The surface covered by this 70-residue minibinder lay across several helices and loops of a bacterial PadR N-terminal domain-containing transcription regulator. Part of it was lined with small alanine and threonine side chains, part with the aromatic rings of phenylalanine, tyrosine and tryptophan, and arginines were scattered throughout.

The target's sequence: MTLALRGPFEATLLATVAALGDGASGLDVRRVIAERTGRSYAVGGIYTGLQRLETKGFVVARTDEPRAIRGGRTRRLFSITAIGVRALDDFRHRATLSWSLPSSLTPDPA

The starting binder's sequence: SESAPETLRRGQRYLRRKGIPLSSPEGMLFLNGIMMAAMGSDEDEEYDDENPPMTPEEQLEHSMRYLERN

The two are predicted to dock like this:
């Protein structure tokens, strides 16, 4: 079964695409991650990760067709899929359970 | 010092106090930042000109400060 996020970096990419809403560029994803986490990832790493998410079906990409732009710049816009939403929630649940250690022996405060 | 699971629980409590659902994209970004600080990067290359990675506690404080400003 390969319908899982690889780790926290893929989960962060996917959560960022979801937070940006309909159609997120890779550069917007990079900017939001840097603002929210304080870490600046290489642009190539961002796009490689987004491609992996697309291959897994967690995002879809659209090429924004330029109407009459000289130079012909196109943007790839990523949107989260329903499968991606489930993968993100499943990752959160498993991460939360892995970190929720039993503390049944915690003494009461005086 | 606080363990990573304790820092994550504090982050979850903070999000609940702010009314941000844990399952929301904003909540997930917040928690994932702490998890990355605790677990390190995946296989993907990290580029960081300023370089010292945050501890989970520092990541929590960074993320709370971001939300207080915005």

In the starting complex, the binder's first helix leaned on target W99, while its second laid methionines against target P8, T12, L88, F91 and their neighbors. The acidic third helix met target R6, F9, Y41 and R52, and the fourth ran past target residues E35 to G38.

All structures and binding changes here were computed by a model, not measured. A script made each mutant from the working design, meaning the best-ranked sequence up to that point, and each was compared with that parent.

The Y47F mutant ranked about level with the starting design. In the binder's third helix, Y47 had rested against target Y41. Phenylalanine, the same ring without its hydroxyl, kept that contact and also reached target F9 and G45. The hydroxyl appeared dispensable, but the wider contact brought no advantage, so tyrosine stayed.

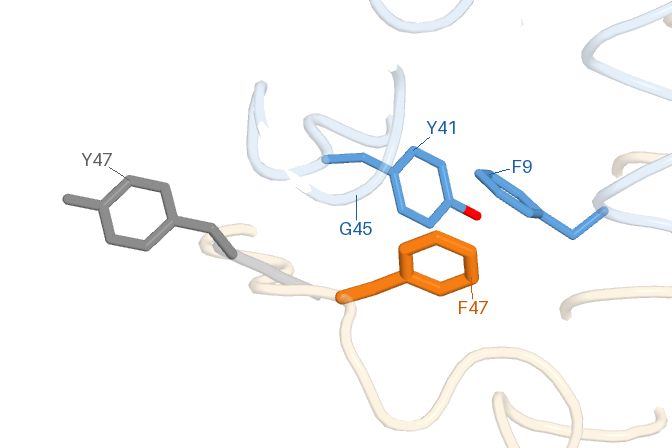
Y47F beside target F9, Y41 and G45, with the old binder overlaid on the new pose, the old side chain in gray, the new one in orange and target residues in blue. The close-ups each come from a single predicted structure, whose polar contacts are dashed; the description keeps to bonds found in a majority of the models.

P5A, in the first helix, was predicted to be tolerated, with no gain. Proline and alanine both lay against target W99, suggesting that either small nonpolar side chain could serve at this spot. Elsewhere, binder D44 lost touch with target F9. The working design kept its proline.

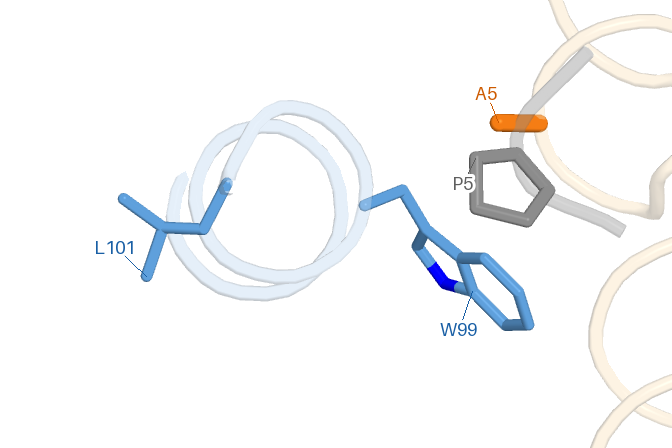
The P5A swap near target W99 and L101.

With S23N, predicted binding hardly moved. The serine, in the loop before the second helix, had only grazed target D89 and R92, whereas the larger asparagine settled against R92. Binder E45 also picked up target F9 and Y41 as binder D44 let go of F9. The swap was not carried forward.

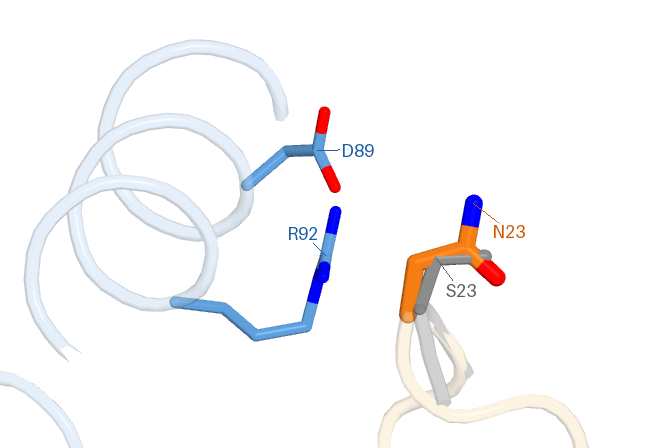
S23N shown with target D89 and R92.

The double mutant S23Q/D42L ranked neither higher nor lower. Like asparagine, glutamine reached target R92, while position 42 in the third helix had no consistent partner as either aspartate or leucine. Binder N51 gained a hydrogen bond to the backbone of target S40, and the contact between binder D44 and target F9 disappeared again. Simply reaching R92 seemed to count for little, and neither swap was kept.

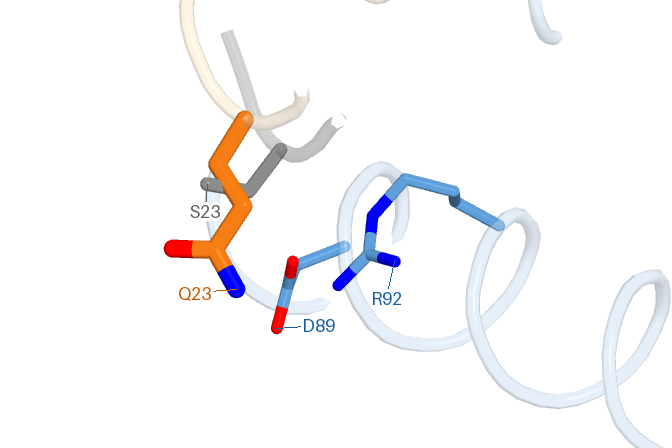
The S23Q swap of S23Q/D42L, next to target D89 and R92.

S63Q was predicted to boost binding. Serine, in the fourth helix, had scarcely reached target R36. Glutamine lay against that arginine and hydrogen-bonded to both its side chain and its backbone, so the added length probably helped bridge a gap.

Other contacts shifted too, and may have contributed. Binder E26 and E43 formed salt bridges with target R36 and R52, respectively, and binder D42 bonded to the backbone of target G7, although binder D44 and Y66 lost some packing. Q63 became part of the working design.

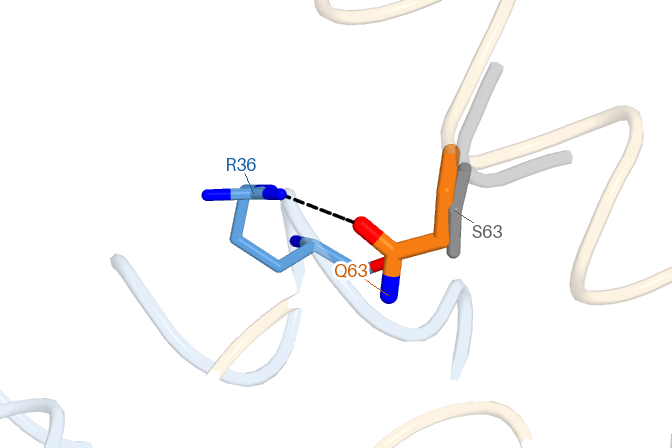
S63Q alongside target R36.

D42E left the expected binding strength about where it was. By now binder D42 sat against target G7 and F9 and hydrogen-bonded to the backbone of each. Glutamate, with the same charge and an extra carbon, preserved all of this except the bond to G7. The salt bridge to target R52 passed from binder E43 to D44, a hint that neighboring acids could stand in for each other. Aspartate remained.

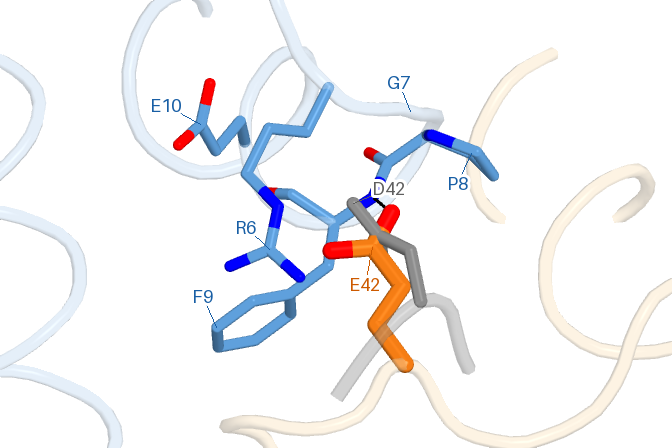
D42E with the target stretch from R6 to E10.

The Y66Q mutant was expected to be a weaker binder. The fourth-helix tyrosine had rested on target R36, but glutamine made only glancing contact with E35 and R36. An aromatic ring offers arginine a broad, flat face, and a flexible amide was probably a poor substitute. Contacts along the second helix also changed, with binder L29 leaving target A15 and T16 for R36. The swap was dropped.

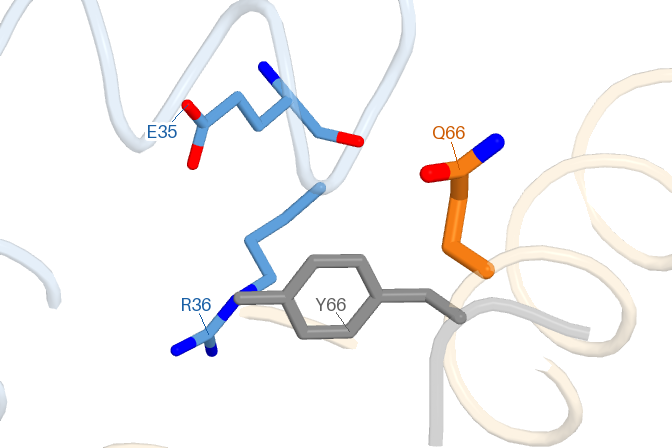
Y66Q next to target E35 and R36.

Y66R, at the same position, ranked lower than the working design. Arginine did lie against target R36, but it brought positive charges close together. Binder Q63 also lost a hydrogen bond to R36, and new contacts from binder M36 and P53 to target Y41 and R39 did not make up the difference. Both replacements pointed toward a preference for an uncharged ring here, and Y66 stayed.

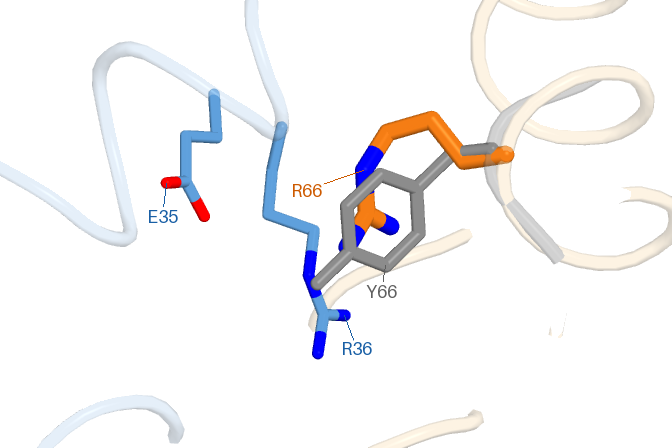
Y66R in the company of target E35 and R36.

L29I, in the second helix, was predicted to be advantageous. Leucine had covered target A15 and T16, and isoleucine held both while adding R36. The two residues are the same size, but isoleucine branches nearer the backbone, a shape that may have fitted these small target residues and the nearby arginine better. The predicted gain came even though binder D42, E43 and Q59 lost interactions with target G7, R52 and T37. I29 joined Q63 in the working design.

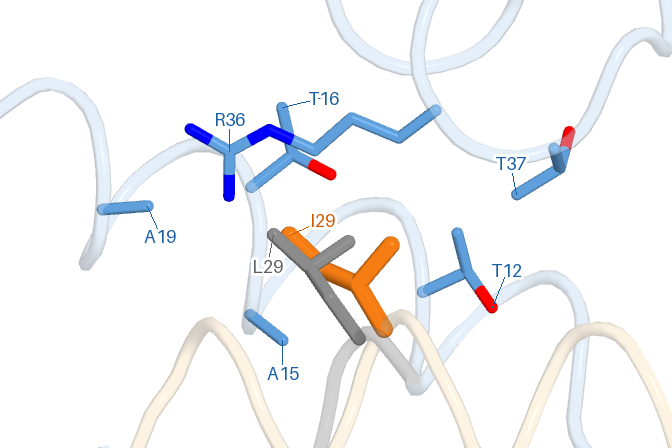
L29I among target T12, A15, T16, A19, R36 and T37.

I29E/E46H ranked far worse. The model could not place this mutant on the target with confidence, so it offered no reliable new contacts to examine. Beforehand, binder I29 had nestled against target A15, T16 and R36, while E46 in the third helix only brushed target Y41. Putting a charge into the isoleucine's snug site was a plausible cause, because a carboxylate is costly to strip of water. Neither swap was tested alone, however, and both were discarded.

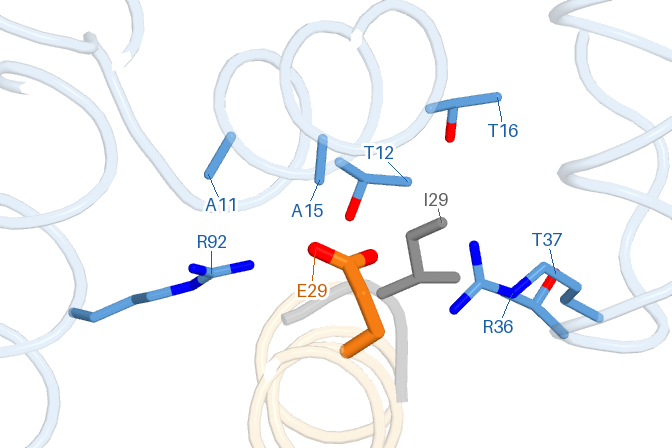
The I29E swap of I29E/E46H, with target residues including A15, T16 and R36.

For D49E/Q63F, the prediction was essentially unchanged binding. In the loop after the third helix, aspartate had skimmed target R39 and S40, whereas glutamate lay along R39 and Y41 and formed a salt bridge with R39. Binder D48 also gained a backbone hydrogen bond to target A42, while Y47 traded target Y41 for F9 and G45.

Binder Q63, which by this stage rested on target T37, gave way to a phenylalanine touching both R36 and T37. This suggested that reach might matter more than hydrogen bonding at position 63, though the two swaps could have offset each other. The working design took neither.

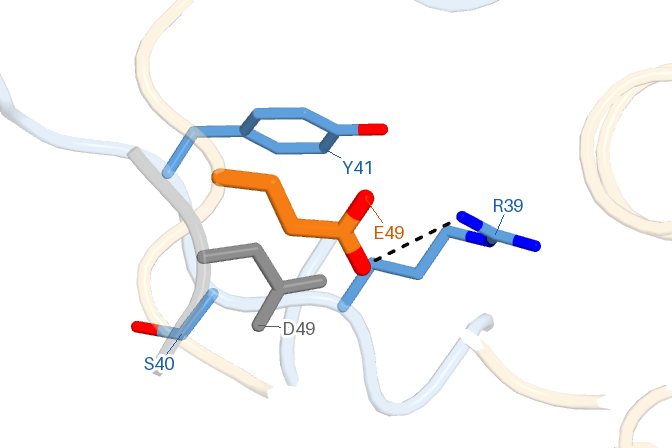
The D49E swap of D49E/Q63F, beside target R39, S40 and Y41.

N51L was predicted to diminish binding. This loop asparagine had hydrogen-bonded to the backbone of target G38. Leucine, similar in size but with no polar group on its side chain, managed only a faint contact with target R39. Losing the bond was the likely cost, perhaps compounded by binder D44 coming close to the like-charged target E10. Asparagine was retained.

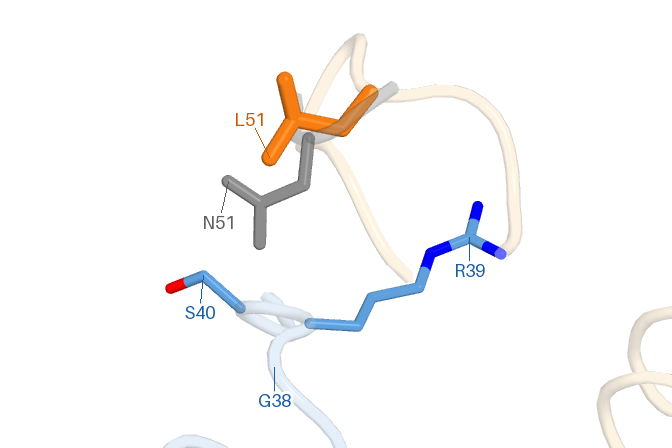
N51L by target G38, R39 and S40.

The L8Y mutant ranked higher. In the first helix, leucine had touched target W99 and L101, while tyrosine engaged only W99. Farther off, binder Y47 gained contact with target F9 and G45. An aromatic ring may have suited the broad tryptophan surface better than a branched side chain did, but the contacts alone did not explain the result. Y8 was carried forward with I29 and Q63.

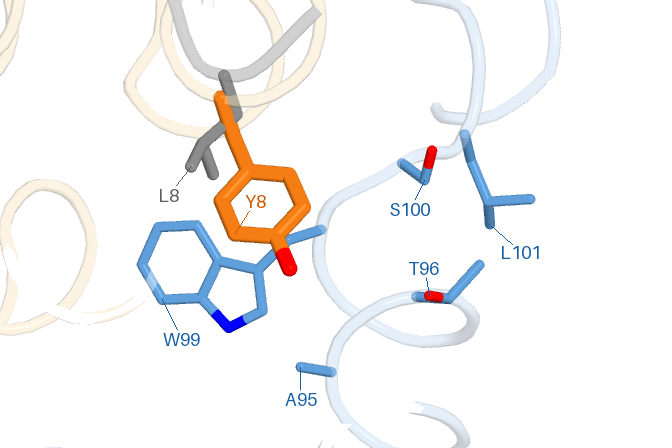
L8Y with target A95, T96, W99, S100 and L101.

D48G/D49L was expected to be a stronger binder. Binder D48 had hovered at the edge of target S40, Y41 and A42, and the glycine replacing it made a backbone-to-backbone hydrogen bond with A42. Next door, leucine gave up the aspartate's salt bridge to target R39 and instead lay against R39 and Y41. Binder D44 took over that salt bridge and hydrogen-bonded to Y41, while binder E43 bonded to the backbone of target F9.

Glycine's flexibility may have let the loop settle, although the A42 bond had also appeared in D49E/Q63F without it. This mutant alone could not divide the credit, and both swaps entered the working design.

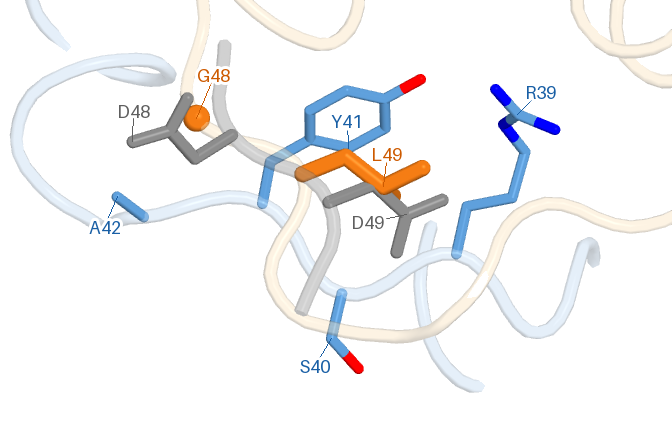
D48G and D49L along target R39, S40, Y41 and A42.

L49D, which restored the aspartate while leaving G48 in place, ranked worse. It recovered the salt bridge to target R39 and still touched Y41, but the leucine's packing against R39 was gone. Neighboring binder E50 also lost its salt bridge to target R30 and its contacts with Y41 and A42.

This comparison isolated a contribution from leucine, which stayed. Arginine has a hydrocarbon stem as well as a charged tip, and covering it and the nearby tyrosine with a nonpolar side chain seemed worth more than pairing the charge. That reading also fitted the lack of gain in the earlier mutant carrying E49.

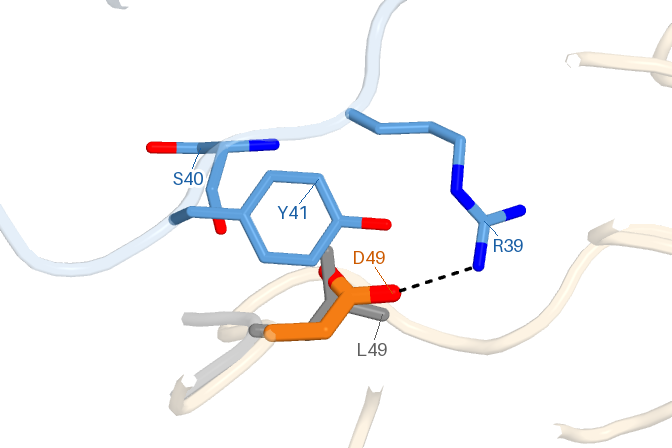
L49D near target R39, S40 and Y41.

E26T/M28A, a pair in the second helix, was predicted to be tolerated. Glutamate had made only marginal contact with target R36, and threonine hydrogen-bonded to it. Alanine surrendered the methionine's contacts with target L88 and R92 and just grazed A15, while binder H62 gained a bond to the backbone of target E35. Either M28 contributed little or the new bonds compensated for it. With no net gain, the working design stood.

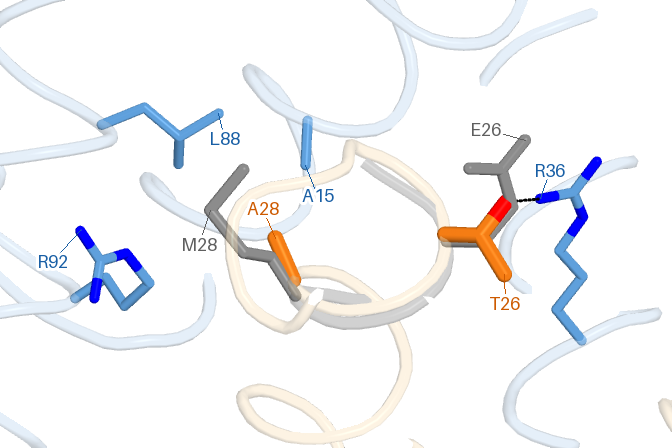
E26T and M28A with target A15, R36, L88 and R92.

Binding was predicted to diminish with E46D/L49S. Binder E46 had by now formed salt bridges with target R6 and R52, but the shorter aspartate found no lasting partner. Serine at position 49 kept target Y41 and lost R39. Binder N51 also lost its bond to the backbone of target S40, although binder E50 gained contact there. Reduced reach at either mutated position could have been responsible, and neither swap was adopted.

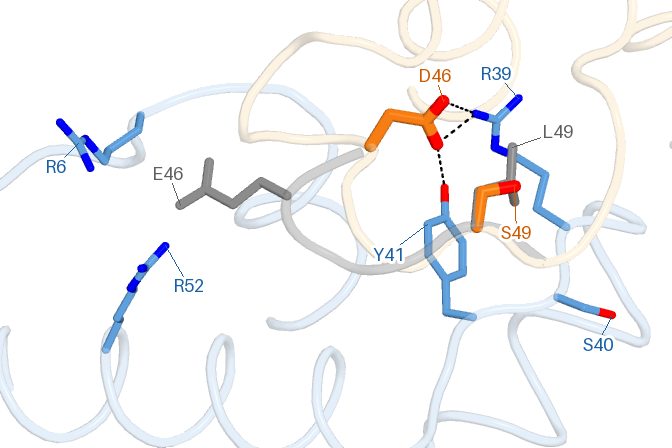
E46D and L49S amid target R6, R39, S40, Y41 and R52.

The best design overall was therefore L8Y/L29I/D48G/D49L/S63Q. It ranked far better than the start, and its interface was predicted with confidence.

Its sequence: SESAPETYRRGQRYLRRKGIPLSSPEGMIFLNGIMMAAMGSDEDEEYGLENPPMTPEEQLEHQMRYLERN

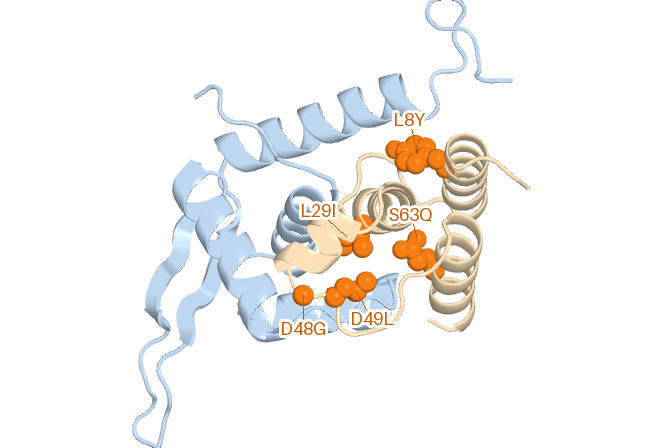
The whole final complex, with the target in pale blue, the binder in pale orange and the side chains that differ from the start as orange spheres.

Taken together, the predictions favored a binder that covered the target's exposed rings and arginine stems. Around target W99, they preferred tyrosine to leucine at binder position 8, with the untested M35 and M39 lying against the same tryptophan. Over target A15 and T16, they favored a nonpolar isoleucine at position 29. Beside target R36 and T37, they called for something longer than serine at position 63, such as glutamine, and for the aromatic tyrosine at 66.

Along the target loop from G38 to A42, the favored arrangement mixed nonpolar cover with hydrogen bonds to the backbone: leucine at binder position 49, accompanied by glycine at 48, and asparagine at 51. Binder D44, E46 and E50 supplied negative charges for the surrounding target arginines. Positions 5, 23, 42 and 47 were indifferent to the replacements tried.

The predictions argued against glutamine or a positive charge at binder position 66, leucine at 51 and aspartate at 49. On the less certain evidence of paired swaps, they also discouraged a charge at 29 and shorter side chains at 46 and 49. Near this target's arginines, a side chain with suitable shape and reach could be a better predicted choice than one that merely carried the opposite charge.